# Side chain by side chain: a minibinder for a DUF1033 protein

The target was a DUF1033 domain-containing protein from Planococcaceae.

Target sequence: MYEVIYMKADYEPWWMFEDWEEMIRSRQSFHTIEEARSYLEQMLGDFRNQYEHEEMRKNCFYAFWTKTETVYCDGCDDDQQIYHGVILMKDGKPHRIFEQ

Starting binder sequence: MTLRRAVRELKEAVADPGALAGKFGSIEDAFAELYAAVNRVLPKMRDKEVSRRLFRRMLAVRARLAEDPDNEEALDEAFRVGIELRDEALKELQ

Structure prediction before any mutation:
Amino acid sequence: MYEVIYMKADYEPWWMFEDWEEMIRSRQSFHTIEEARSYLEQMLGDFRNQYEHEEMRKNCFYAFWTKTETVYCDGCDDDQQIYHGVILMKDGKPHRIFEQ
Amino acid sequence: MTLRRAVRELKEAVADPGALAGKFGSIEDAFAELYAAVNRVLPKMRDKEVSRRLFRRMLAVRARLAEDPDNEEALDEAFRVGIELRDEALKELQ
């Protein structure tokens, strides 16, 4: 089972820190990689129109951000960058977009 | 989770930097484990100024590793933060 996960956090999605699942805003499941790729490509296209910056890691994690979208970090007494993260998953694990 | 238990986990995480790095097979994964151990302690500290200063250093390391995932010096700095936090937290437990 394939999933496309959207998360919103003050860190990039590839860290998958201990609390990362709490940051998930949506997930969509698919039986085939082709359906997941199609959904992923549409979401990436929409985000590219919406955010100033993009970075991809390991062909399965995407981060999008706009510099002015920040959140106050109580624990550091400073503002932190908000990242909109997209993750392609297979069977609960990160999955590279060009693999079966 | 209590401060005492969180400190025990942090002590284990910083006890042998080479073992942690080898255990996870990557600098990024070792950092994520250490980051978790640190963040279980930081909110429980009474000294919030120490807590904020140490967290800012961890965030600086995170930024350096985001730019260069193979930066061994950055991971070393994260261990120094973890060790300092361990010591400060032990003072609070006395």

All structures and outcomes here were predicted by computer, and none was checked by experiment.

## 1. R52K

Replacing binder Arg52 with lysine sharply increased predicted affinity over the starting design. From helix 4, the arginine had hydrogen-bonded to the backbone of target Asp74 and rested against Cys76. The lysine lay against target Gly75 and Asp77 and formed a salt bridge with the latter. That charge pairing may have helped in this setting, although either side chain could complement such an acidic stretch. This variant became the reference, the best design so far and the basis for further replacements.

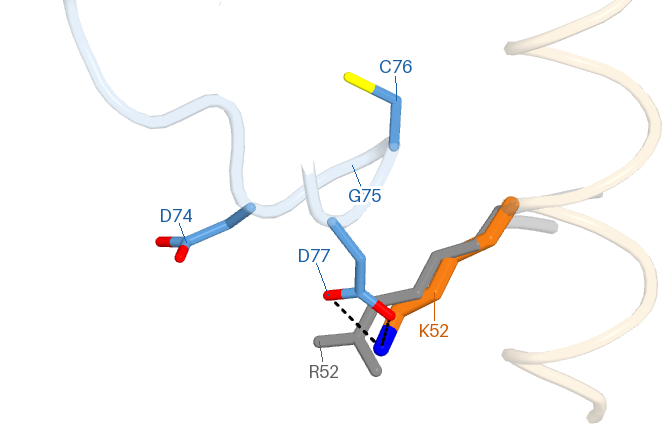
R52K beside target Asp74 through Asp77, with the old side chain in gray, the new one in orange and target residues in blue. Each close-up shows one of several predicted models, with close polar atoms joined by dashes; a bond that most other predictions lack is treated as absent in the text.

## 2. R56V

R56V, one turn along helix 4, was predicted to be strongly deleterious and was dropped. Binder Arg56 had both touched target Cys76 and hydrogen-bonded to its backbone. Valine kept the touch, but its short hydrocarbon side chain cannot form hydrogen bonds. Losing a polar link with nothing in its place probably explained the decline.

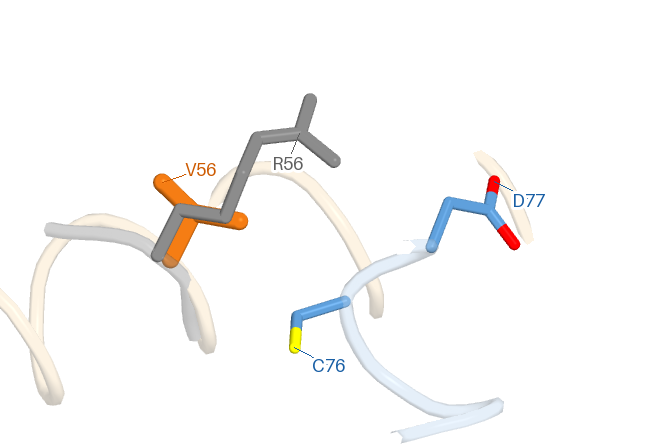
R56V near target Cys76 and Asp77.

## 3. E28M and L59N

Together, E28M and L59N ranked far below the reference, and neither was kept. Binder Glu28, in helix 3, had contacted target Trp15 and formed salt bridges with Arg57 and Lys58. Binder Leu59, in helix 4, had offered a nonpolar surface to target Cys76. The variant could not be placed reliably on the target, so its contacts were unknown, and neither replacement could be blamed alone.

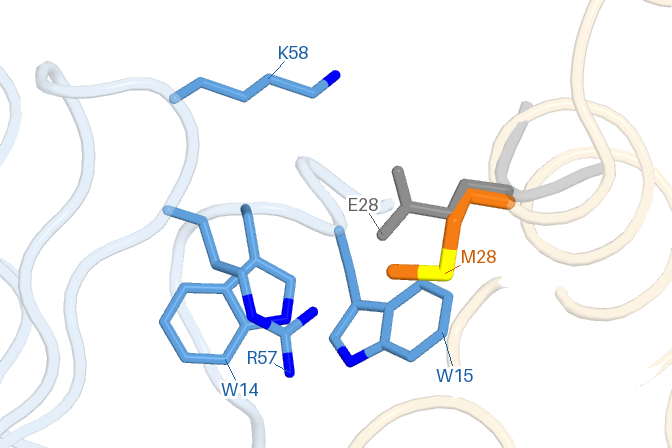
E28M with target Trp14, Trp15, Arg57 and Lys58.

## 4. R56Y and P69W

The variant carrying R56Y and P69W underperformed badly in silico, leaving the reference unchanged. It removed the arginine that bonded to the backbone of target Cys76, along with a binder loop proline that only grazed target Arg57. Exchanging a rigid proline for a bulky tryptophan can alter a loop, but with no trustworthy model of this complex, the cause remained open.

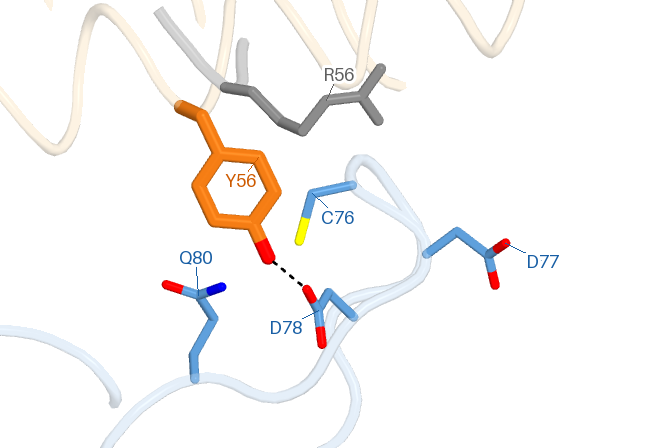
R56Y with target Cys76, Asp77, Asp78 and Gln80.

## 5. A32N

A32N, in helix 3, was predicted to be neutral. Like the alanine, binder Asn32 sat against target Phe17, and its amide added a hydrogen bond to the backbone of target Trp15. A polar group must shed water to make such a bond, which may have cancelled the benefit. The reference retained alanine.

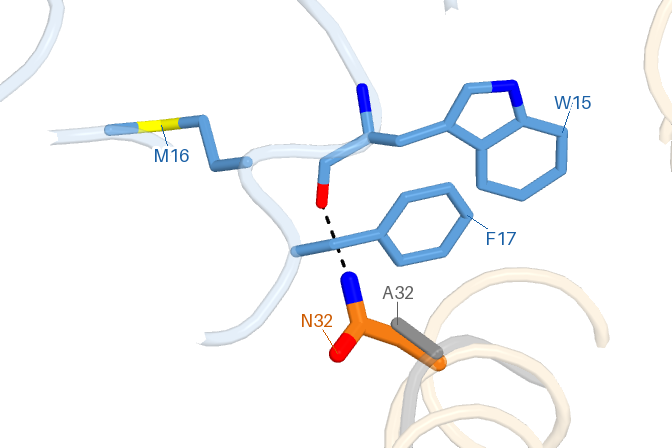
A32N beside target Trp15, Met16 and Phe17.

## 6. K52A and F55K

Predicted affinity fell steeply with K52A and F55K, and both were discarded. Binder Ala52 lost the salt bridge to target Asp77 and only brushed Gly75 and Cys76. Nearby in helix 4, binder Phe55 had covered target Cys73 and Gly75, whereas Lys55 met target Gly75 and Cys76. A flexible, charged chain plausibly suited this cysteine and glycine surface less than a flat ring, but the two effects could not be separated.

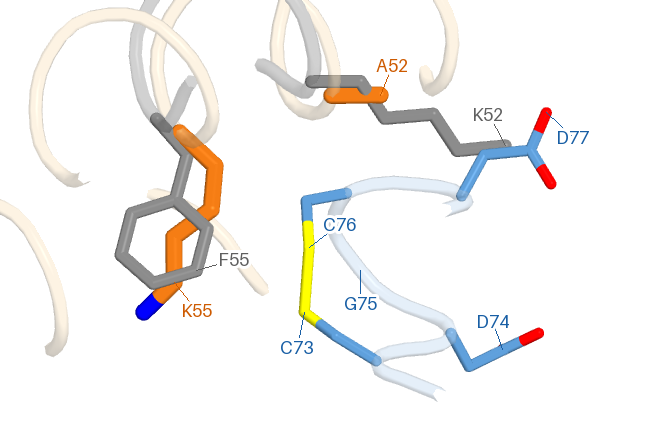
K52A and F55K along target Cys73 through Asp77.

## 7. R62G and E67H

Combining R62G with E67H in helix 4 was predicted to be very harmful, so the reference stood. Binder Arg62 had hydrogen-bonded to the backbone of target Asp10 while lying against aromatic Tyr11, Trp15 and Phe17. Binder Glu67 had no consistent partner on the target. Glycine removes the side chain and tends to destabilize helices, making R62G a plausible suspect, but it was not tested alone and the variant's placement was uncertain.

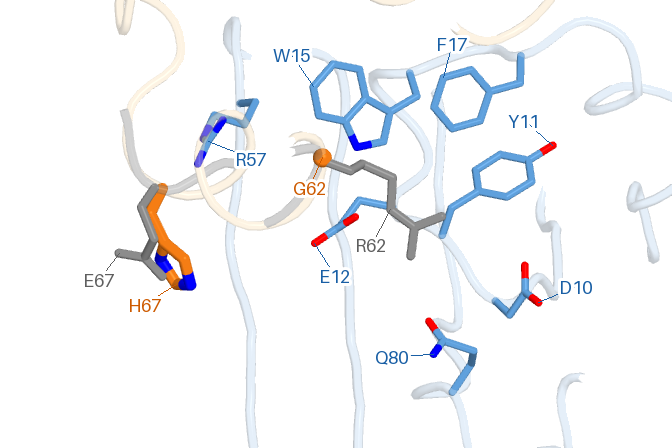
R62G and E67H, overlaid on the earlier design's pose, with target Asp10, Tyr11, Trp15, Phe17 and Arg57.

## 8. E28F and A66N

With E28F and A66N, the binder outperformed the reference in silico, and both replacements were carried forward. Binder Phe28 gave up the glutamate's salt bridges to target Arg57 and Lys58, but contacted target Trp14 as well as Trp15. In helix 4, binder Asn66 kept the alanine's backbone hydrogen bond to target Arg57 and added side-chain bonds to target Glu12, Trp14 and Arg57. Meanwhile, binder Leu65 lost touch with target Trp15. The gain could have come from the aromatic contact, the new hydrogen bonds or both.

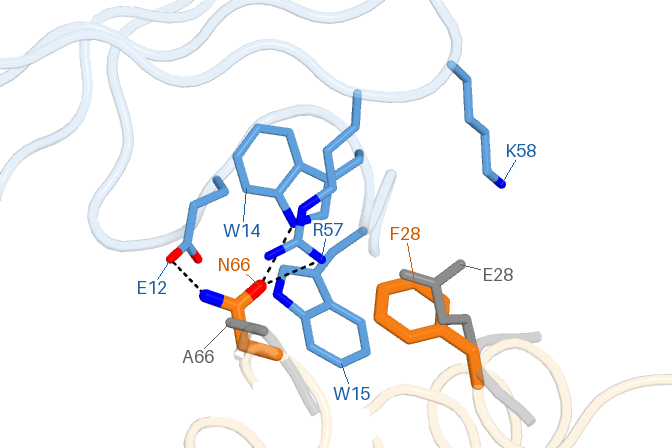
E28F and A66N with target Glu12, Trp14, Trp15, Arg57 and Lys58.

## 9. R56L and N66R

R56L paired with N66R ranked much lower and was set aside. Leucine could not reproduce the hydrogen bond from binder Arg56 to target Cys76, and a long, positive arginine might fit poorly where binder Asn66 had bonded to the positive target Arg57. Both explanations were tentative, since the prediction gave no dependable arrangement of the two proteins.

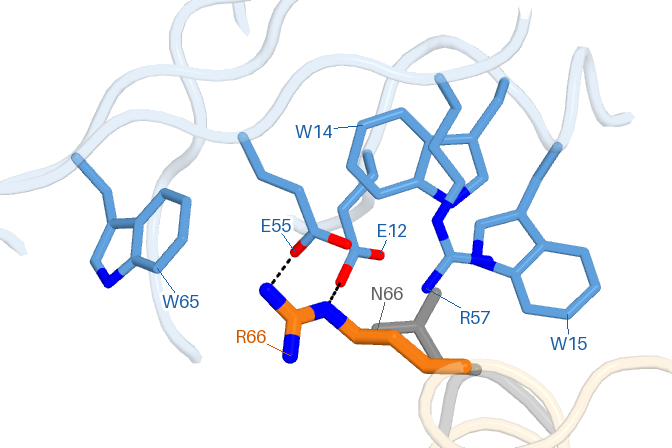
N66R among target Glu12, Trp14, Trp15, Glu55, Arg57 and Trp65.

## 10. A36N

A36N increased predicted affinity and joined the reference. In helix 3, binder Ala36 had simply touched target Glu18. Asparagine preserved that contact and added a hydrogen bond to the same residue's backbone. The identical replacement at binder position 32 had also added a bond, without benefit, suggesting that an amide's value depended on its geometry and surroundings.

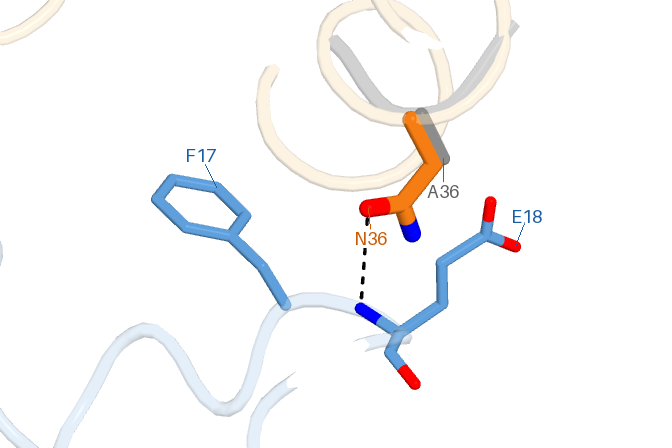
A36N next to target Phe17 and Glu18.

## 11. L3F

L3F left the ranking essentially unchanged and was not adopted. Neither leucine nor phenylalanine at this helix 1 position made lasting contact with the target, so the larger side chain presumably had nothing to add to the interface.

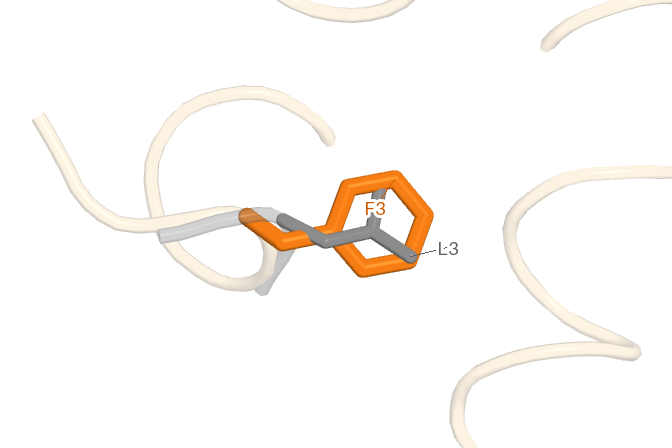
L3F, with no target residue near enough to draw.

## 12. K52R

Restoring the original arginine with K52R was predicted to be harmless, with no clear gain, so lysine stayed. The salt bridge moved from target Asp77 to Asp74, and the arginine also bonded to the Asp74 backbone and lay along target Gly75, Cys76 and Asp77. In the starting design it had formed no salt bridge, which may explain why the choice between these residues mattered so much there and so little here.

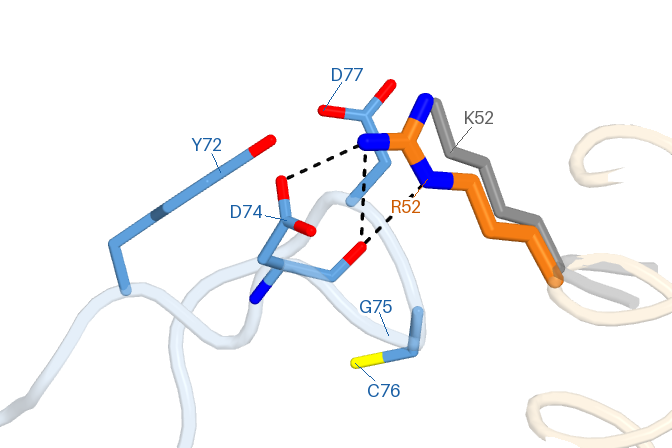
K52R with target Tyr72 and Asp74 through Asp77.

## 13. G18A

The G18A variant ranked about level with the reference, which kept its glycine. This binder loop position had no stable contact with the target before or after, consistent with an added methyl group making little difference.

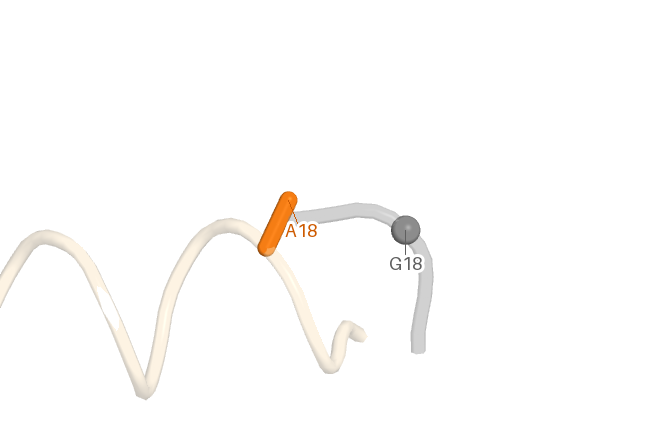
G18A, with the old binder overlaid on the new pose and no target residue close enough to show.

## 14. K52T

Predicted affinity held roughly steady with K52T, and the replacement was not retained. Threonine lost the salt bridge to target Asp77, but hydrogen-bonded to the backbone of target Gly75 and touched Cys76. Binder Arg56 also gained a bond to the backbone of target Asp77. These links may have compensated, and a positive charge at position 52 appeared dispensable in this reference.

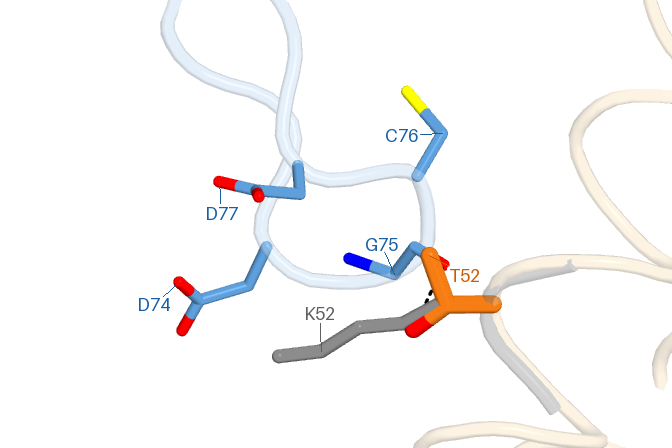
K52T beside target Asp74, Gly75, Cys76 and Asp77.

## 15. R56Y

On its own, R56Y was predicted to be neutral, and the reference kept arginine. Tyrosine left target Cys76 and instead contacted and hydrogen-bonded to target Asp78. Unlike valine, it offered a substitute polar link, which probably made it tolerable. This cast suspicion on P69W in variant 4, although the reference had changed in between.

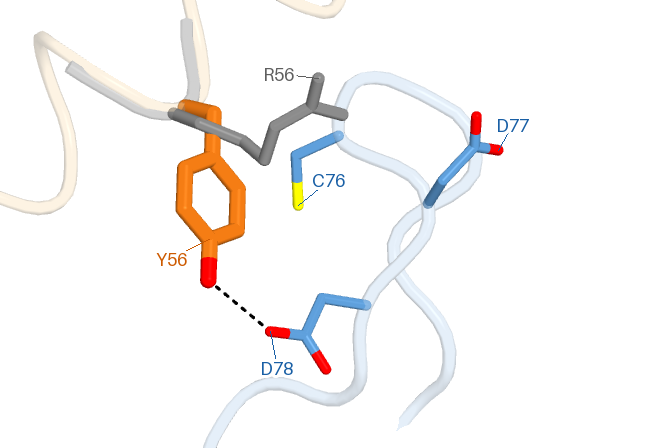
R56Y near target Cys76, Asp77 and Asp78.

## 16. A32I and R62F

A32I and R62F together decreased predicted affinity and were rejected. Binder Ile32 reached target Trp15 as well as Phe17. Binder Phe62 kept the contacts with target Tyr11, Trp15 and Phe17 but lost the hydrogen bond to the Asp10 backbone. Elsewhere in the binder, Phe31 gained contact with target Phe17 and Asn66 with target Trp15, while Phe28 lost target Trp14. The added contacts apparently failed to offset the losses, though neither replacement was isolated.

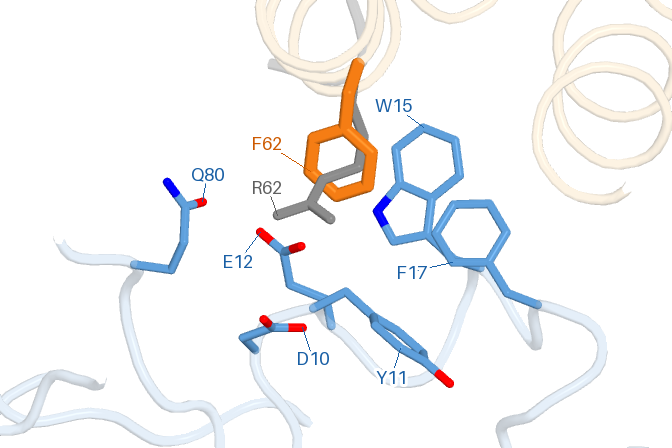
R62F with target Asp10, Tyr11, Glu12, Trp15, Phe17 and Gln80.

## The final design and what the target wants

The best design was variant 10, which carried R52K, E28F, A66N and A36N. It ranked far above the start, and its interface was predicted with confidence.

Final binder sequence: MTLRRAVRELKEAVADPGALAGKFGSIFDAFAELYNAVNRVLPKMRDKEVSKRLFRRMLAVRARLNEDPDNEEALDEAFRVGIELRDEALKELQ

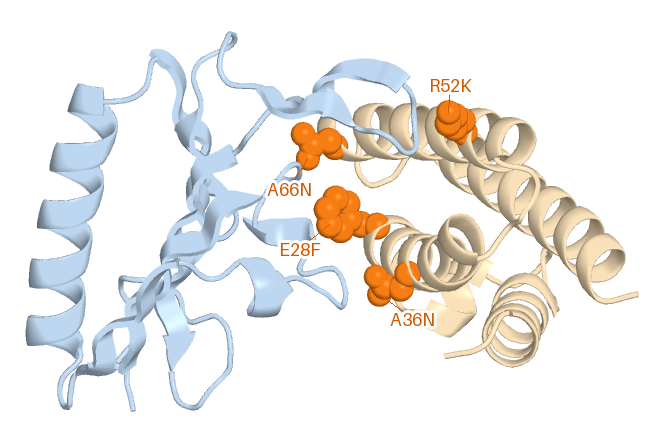
The final complex, with the target in pale blue, the binder in pale orange and side chains that differ from the start as orange spheres.

The predictions favored nonpolar contact backed by well-placed hydrogen bonds, delivered from two helices. On helix 3, that meant aromatic Phe28, Phe31 and Tyr35 facing the target patch of Trp14, Trp15 and Phe17, with the amide of binder Asn36 and the positive charge of binder Arg40 engaging target Glu18. Binder positions 31, 35 and 40 were never varied, so their roles rested on modelled contacts alone.

On helix 4, the favored binder set nonpolar Phe55 and Leu59 against the target stretch from Cys73 to Cys76. Binder positions 52 and 56 did best with side chains able to make polar links: lysine, arginine or threonine at 52 and arginine or tyrosine at 56 ranked alike in the final background. Binder Arg62 combined contact with target rings and a bond to the target backbone, while binder Asn66 bridged target Glu12, Trp14 and Arg57.

The clearest thing to avoid was a short, nonpolar side chain at binder position 56. Paired replacements also argued, less directly, against charged or polar residues at 55 and 59 and against giving up Arg62 or Asn66. Overall, the predictions favored covering the target's aromatic and cysteine surfaces while preserving hydrogen bonds to the loop backbone beside them.